User: A phenylalanine follows a proline in a loop of this target, an HNH endonuclease signature motif containing protein from Acetobacter orientalis, or possibly one domain of it. I have a 78-residue minibinder to mutate against it.

Target: MSYDHEWRKFSLEYRELNPFCVFCLDEGIYNGKHIHVDHITPLEVDPSKKYDLTNLRSVCRSHHGQLTRNFLNTGKNELMEKDLKKI

Starting binder: MSLFERLYEKHKDKFKNPEIFEAKVETWERIYKRQQNRKITFLGRTFNSPEEFAEFLDEQLELAAKGEGFFYIDYPKQ

A model of the two together, with the target as the first chain:
Amino acid sequence: MSYDHEWRKFSLEYRELNPFCVFCLDEGIYNGKHIHVDHITPLEVDPSKKYDLTNLRSVCRSHHGQLTRNFLNTGKNELMEKDLKKI
Amino acid sequence: MSLFERLYEKHKDKFKNPEIFEAKVETWERIYKRQQNRKITFLGRTFNSPEEFAEFLDEQLELAAKGEGFFYIDYPKQ
Repeated sequence: MSYDHEWRKFSLEYRELNPFCVFCLDEGIYNGKHIHVDHITPLEVDPSKKYDLTNLRSVCRSHHGQLTRNFLNTGKNELMEKDLKKI
Repeated sequence: MSLFERLYEKHKDKFKNPEIFEAKVETWERIYKRQQNRKITFLGRTFNSPEEFAEFLDEQLELAAKGEGFFYIDYPKQ
């Protein structure tokens, strides 16, 4: 799949408009370092939402690591759904 | 004053940290200039002029100031 090139361009543009981690913002912190664009509904659950702007959020490396650890620890679909309201 | 400088001046007071906003506006200007003042592609949209791109950004900044749209930009909480 050649979608990595298109995704990298799209995610760069998304981060230019959404430069801060949403979890840090909820804590009152403006953190724009090492931002990842995360899919709220993961691609493996619904690949049609890859470019859906309402399905994206900017996440710092620390919180992205927490999300990744939760996925590795549970291996379940709900890992990616468990904190949608907390986002 | 350039289009992007006007965009900055119009919206800077909406932001708690205007230095961060200024850096964002400079980034948007670089995106425009990199495409040699031709069509601009951004978030899957095509803009046929710098004015169209600036109008889109202006609209999104107005929406973001109201807590609407899909932008997460530094806002003053007033």

Advisor: That residue is the target's Phe20. Every structure, and every gain or loss described here, is a computational estimate rather than a measurement. The starting binder has no reliable predicted pose.

User: If we make K24M+T27N, do we lose predicted affinity?

Advisor: No, we gain a great deal, and this candidate becomes the reference. The binder now docks, with Met24 in its second helix resting on the target's Pro19 and Asn27 hydrogen-bonding to the target's Glu16. Methionine plausibly suits a nonpolar proline ring better than lysine does, but neither mutation can be credited alone.

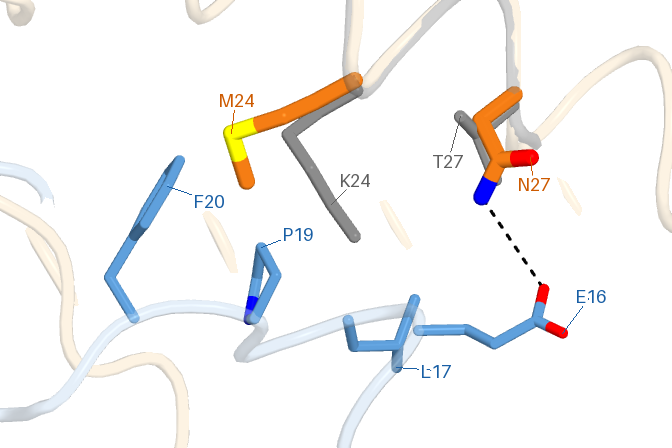
K24M+T27N near the target's Glu16 and Pro19, with the old binder overlaid on the new pose, old side chains gray, new ones orange and target residues blue. Only one of the repeated predictions is pictured each time, with dashes for its possible hydrogen bonds; some don't hold up in repeat predictions, and the text doesn't count them.

User: Is predicted binding lower or higher after F42L?

Advisor: Lower. Phe42, on the binder's first strand, lies across the target's Glu13, Glu16 and Leu17. Leucine misses Glu16, and the binder's Asn27 and Trp28 lose hydrogen bonds there, though Asn27 finds the backbone instead. A broad ring probably covers this helix face better.

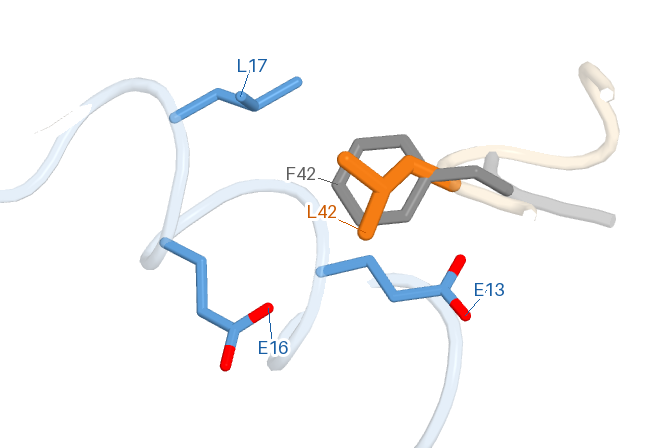
F42L beside the target's Glu13, Glu16 and Leu17.

User: Tighter or looser in the model after Y72H+D74K?

Advisor: Looser. In the binder's final loop, His72 keeps tyrosine's contacts with the target's Asn18 and Val22. Lys74 leaves the target's Tyr30 for Leu25 and a salt bridge with Asp26, while the binder's Phe70 slips off the target's Leu17. The cost cannot be assigned to either mutation from this pair.

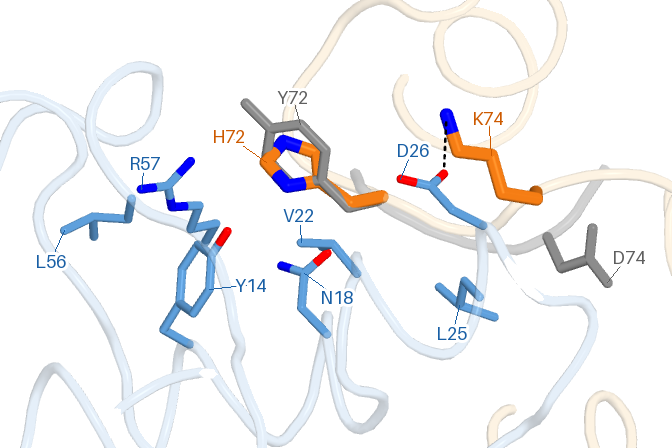
Y72H+D74K near the target's Asn18, Val22, Leu25 and Asp26.

User: How does F42N alter predicted recognition of the target?

Advisor: It worsens greatly, leaving no dependable pose. Small, polar asparagine presumably cannot replace the ring's cover over the target's Leu17 and the carbon stems of Glu13 and Glu16.

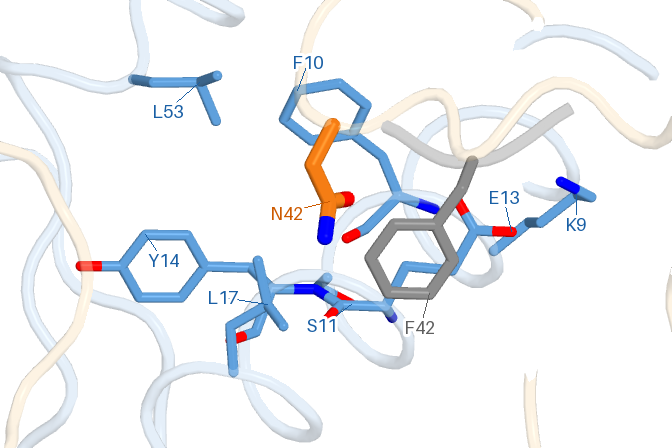
F42N overlaid on the earlier pose, near the target's Glu13 and Leu17.

User: Does I20L cost us predicted affinity?

Advisor: Yes, affinity falls. Either side chain, on the binder's second helix, touches the target's Phe20 and Tyr30, so the contacts offer no explanation. Leucine's different branching may fit less well.

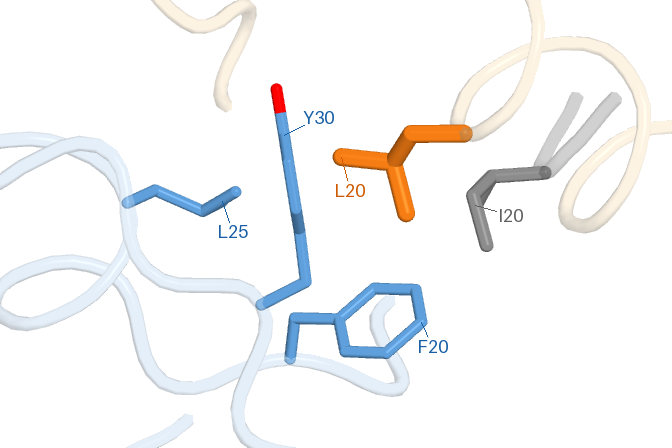
I20L beside the target's Phe20, Leu25 and Tyr30.

User: Is computed binding lower or higher with F42R?

Advisor: Lower. Arginine still touches the target's Glu13 and forms a salt bridge with Glu16, but gives up Leu17. The binder's Asn27 and Trp28 also lose their hydrogen bonds to Glu16. Matching the charge seems to be worth less than the ring's packing.

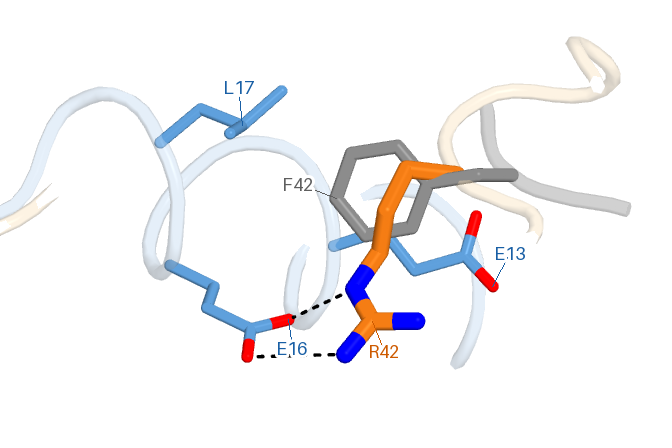
F42R with the target's Glu13, Glu16 and Leu17.

User: Tighter or looser predicted binding after L43F?

Advisor: Looser. The binder's loop residue Leu43 nestles among the target's Phe10, Glu13, Tyr14, Leu17 and Leu53, with a backbone hydrogen bond to Glu13. Phenylalanine keeps all of these, but the binder's Ile20 leaves the target's Phe20, and hydrogen bonds around Glu16 rearrange. The extra bulk may push the binder slightly out of place.

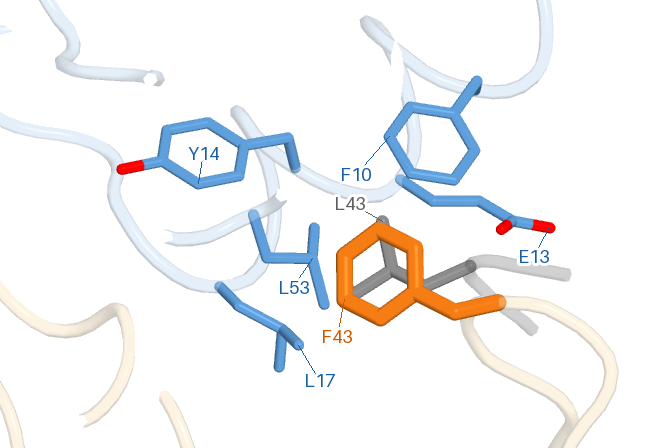
L43F among the target's Phe10, Glu13, Tyr14, Leu17 and Leu53.

User: How does I20V+F70M change recognition in the model?

Advisor: It improves, giving a new reference with both mutations. Val20 still touches the target's Phe20 and Tyr30. Met70, in the binder's final loop, keeps the packing on the target's Tyr14, Leu17 and Leu53, while its backbone hydrogen bond moves from Asn18 to Tyr14. The binder's Phe56 now reaches Leu53 too. Flexible methionine may settle more easily here, though the credit belongs to the pair.

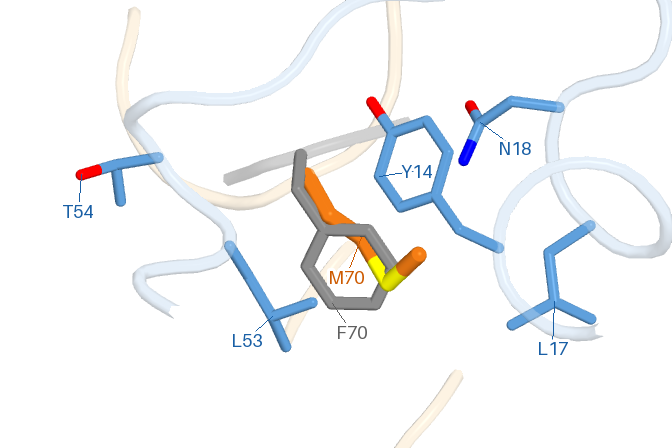
F70M near the target's Tyr14, Leu17, Asn18 and Leu53.

User: If we make Y72H+D74K on this reference, do we lose predicted affinity?

Advisor: Yes, it falls sharply. The binder's Tyr72 now lies on the target's Val22 and Leu25 and hydrogen-bonds to Asp26. Histidine abandons all three and moves toward Ile40, Thr54 and Arg57. Lys74 touches the target's Asp26, where aspartate only grazes Tyr30. Losing the tyrosine's contacts is a plausible cause.

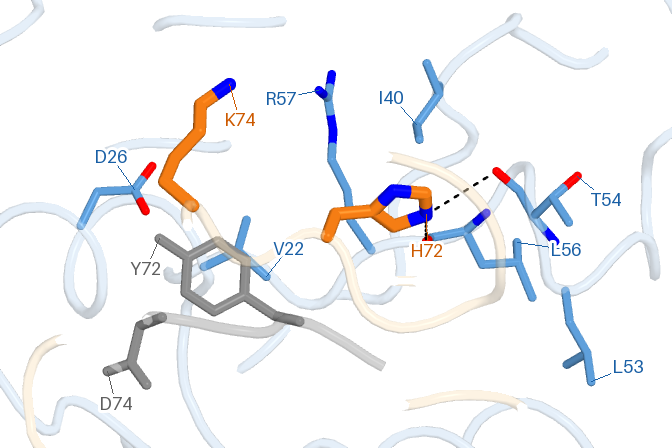
Y72H+D74K near the target's Val22, Asp26, Ile40, Thr54 and Arg57.

User: Is predicted binding lower or higher with D74K alone?

Advisor: Higher, and it joins the reference. That points to Y72H as the trouble in the previous candidate. Lys74 makes no lasting contact, so the benefit looks indirect: the binder's Tyr75 gains the target's Phe20 and Leu25, and the binder's Asn17 hydrogen-bonds to the target's Tyr30, although the binder's Val20 and Met24 leave Phe20. Removing a negative charge near an acidic surface may also help.

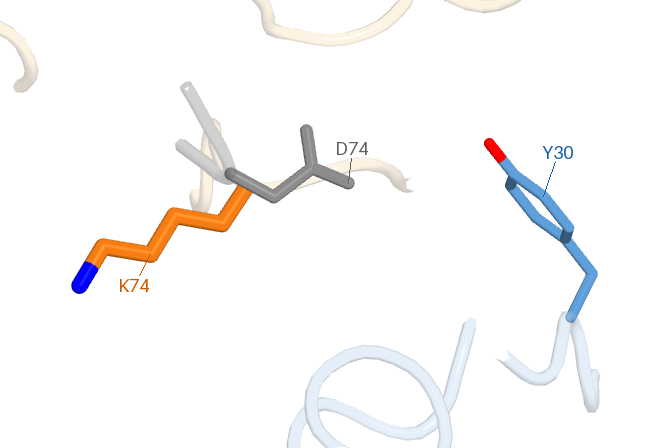
D74K near the target's Tyr30.

User: Is Y75P expected to bind tighter or looser?

Advisor: Much looser. The binder's Tyr75 spans the target's Phe20, Leu25 and Tyr30, whereas proline makes no stable contact. The neighbouring Pro76 also loses the target's Gly28 and Tyr30. Proline removes the aromatic ring and restricts the backbone, which probably dislodges this end of the loop.

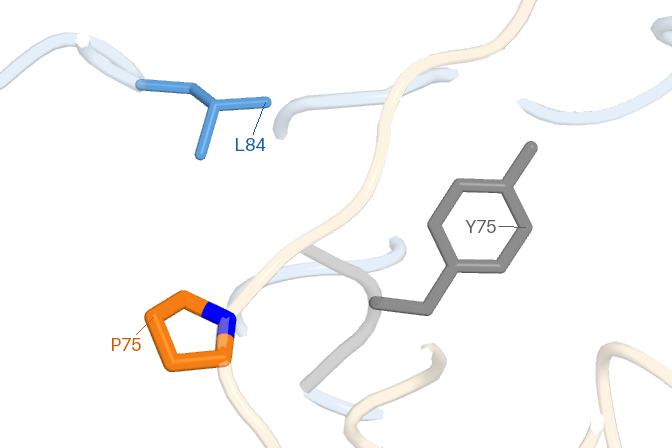
Y75P near the target's Leu84, with the old binder overlaid on the new pose.

User: What does D13N+F42L do to predicted recognition?

Advisor: It worsens considerably. Position 13, in the binder's first helix, stays clear of the target either way. Leu42 keeps the target's Glu13 but loses Leu17, and the binder's Phe56 comes off the target's Leu53. This fits the earlier result for F42L, though D13N may contribute.

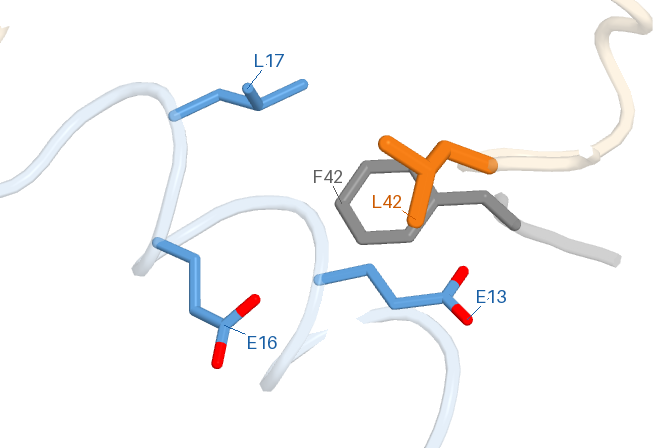
F42L near the target's Glu13, Glu16 and Leu17.

User: If we make Y72F, does computed affinity drop?

Advisor: Yes, steeply. Without its hydroxyl, the ring cannot hydrogen-bond to the target's Asp26. It keeps Val22 but trades Leu25 for Ile40 and Arg57, and the binder's Tyr75 loses the target's Phe20 and Tyr30. The hydroxyl appears to hold both the ring and its loop in position.

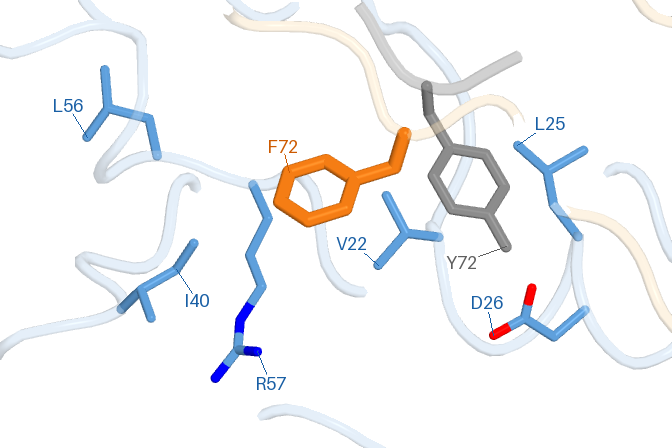
Y72F among the target's Val22, Leu25, Asp26, Ile40 and Arg57.

User: Is modelled binding lower or higher after M70A+Y72S?

Advisor: Far lower. Ala70 keeps the target's Leu53 but loses Tyr14 and Leu17, and Ser72 gives up Val22, Leu25 and Asp26. Both hydrogen-bond to the target's Asn18, which apparently cannot make up for shrinking two large side chains. Their separate costs are unknown.

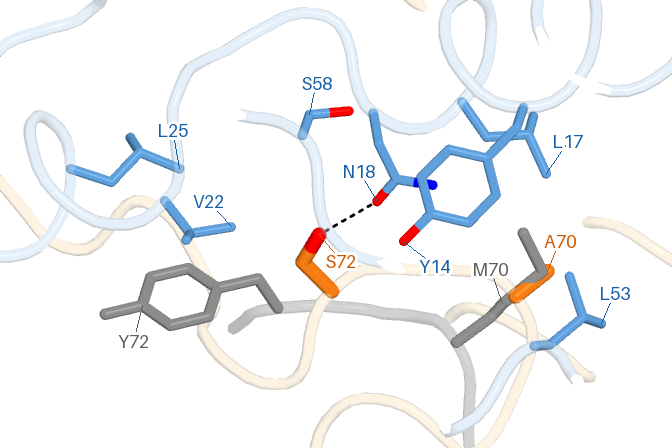
M70A+Y72S near the target's Tyr14, Leu17, Asn18, Val22 and Leu53.

User: Tighter or looser predicted binding with M24L+Q60I?

Advisor: Much looser. Met24 now only brushes the target's Leu17, as Gln60 in the binder's third helix does Leu53. Leu24 packs against the target's Phe20 and Ile60 against Leu53, but the pose shifts. The binder's Met70 loses Leu53, and its Tyr72 loses the bond to the target's Asp26. The new nonpolar contacts seem to displace more useful ones.

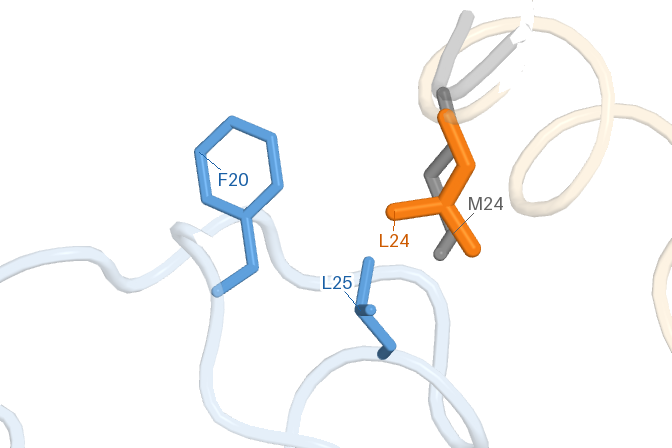
M24L near the target's Phe20 and Leu25, with the old binder overlaid on the new pose.

User: How does V20T+Y72F affect modelled recognition?

Advisor: It becomes much worse. Thr20 keeps valine's contact with the target's Tyr30, adds hydrogen bonds to it and reaches Leu25. However, Phe72 loses Leu25 and Asp26, the pose moves, and the binder's Tyr75 leaves the target's Phe20 and Leu25. Y72F alone is already very costly, so this says little about threonine.

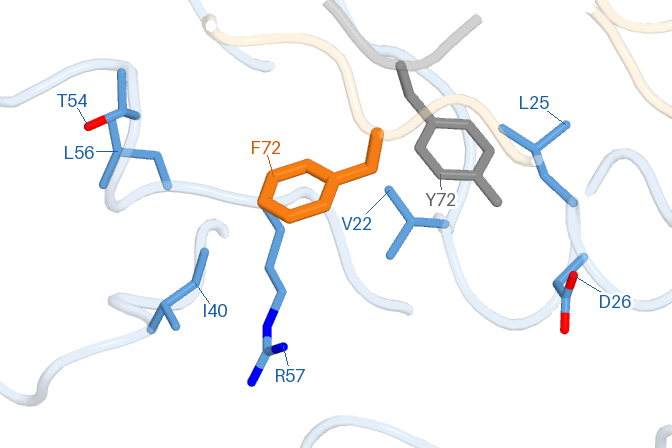
Y72F near the target's Val22, Leu25, Asp26 and Arg57.

User: If we make V25I, do we lose predicted affinity?

Advisor: Yes, a lot. Neither residue, on the binder's second helix, has a sustained contact with the target, so the interface does not explain it. The extra carbon might disturb the binder's own packing.

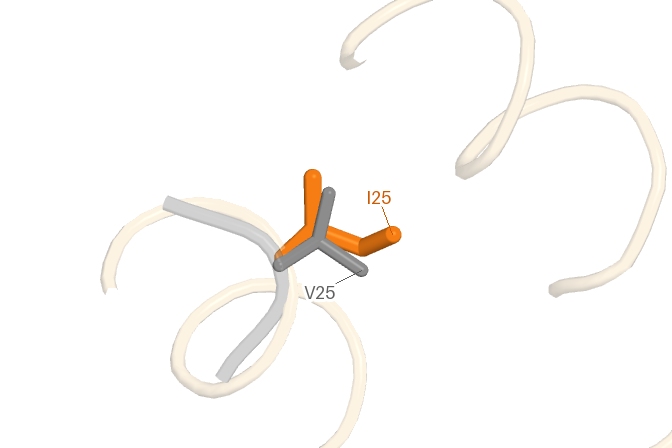
V25I, with no target residue close enough to be drawn.

User: Is predicted binding lower or higher after V20D+L43N?

Advisor: Far lower. Asp20 swaps packing on the target's Tyr30 for a hydrogen bond to it and a contact with Leu25. Asn43 keeps the target's Phe10 and the backbone bond to Glu13, but loses Tyr14 and Leu53, and the pose shifts. Both mutations put polar groups on largely nonpolar surfaces, and either could be responsible.

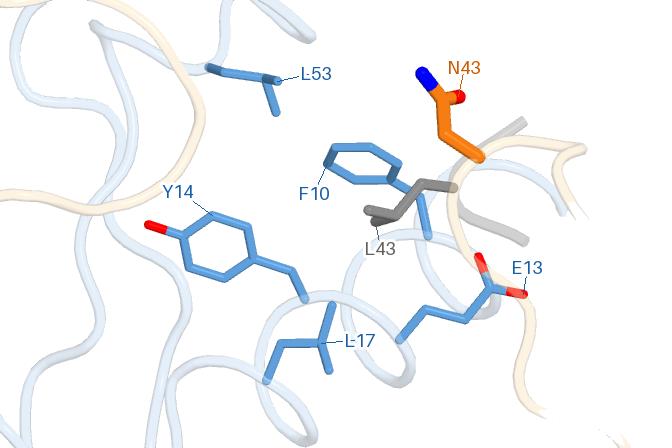
L43N among the target's Phe10, Glu13, Tyr14, Leu17 and Leu53.

User: Which design comes out best overall?

Advisor: The one carrying I20V+K24M+T27N+F70M+D74K. It has a confidently modelled interface and is predicted to bind far better than the start.

Final binder: MSLFERLYEKHKDKFKNPEVFEAMVENWERIYKRQQNRKITFLGRTFNSPEEFAEFLDEQLELAAKGEGMFYIKYPKQ

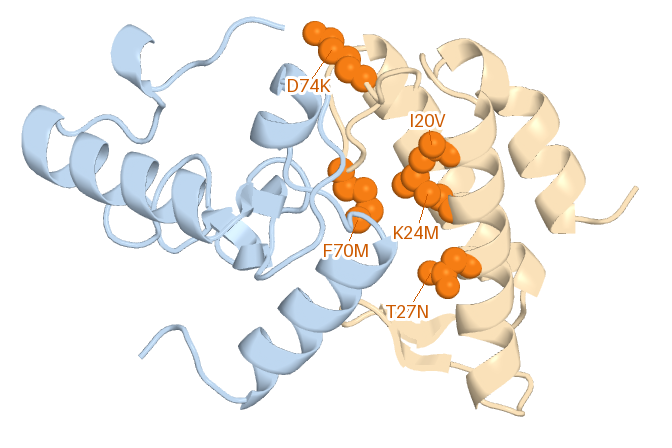
The final complex, with the target pale blue, the binder pale orange and side chains that differ from the start as orange spheres.

User: What does this target want from a binder?

Advisor: The predictions favor shaped, mostly nonpolar cover over two patches. At the target's Phe10, Glu13, Tyr14, Leu17 and Leu53, they favor an aromatic ring at binder position 42, leucine at 43 and a sizeable nonpolar residue such as methionine at 70. The binder's Trp28, Phe56 and Phe71 add packing, and its Arg34 pairs with the target's Glu16.

Along the target's Phe20, Val22, Leu25, Asp26 and Tyr30, they favor the binder's Tyr72, with its hydroxyl on Asp26, and Tyr75, supported by Pro76, Val20 and a hydrogen bond from Asn17. Lysine is preferred to aspartate at binder position 74. The binder's Met24 and Asn27 together first yield a pose, although neither is a main contact in the end.

The predictions argue against replacing the binder's Phe42 or either of those tyrosines, enlarging Leu43 or Val25, and trading nonpolar packing for a salt bridge or extra hydrogen bonds.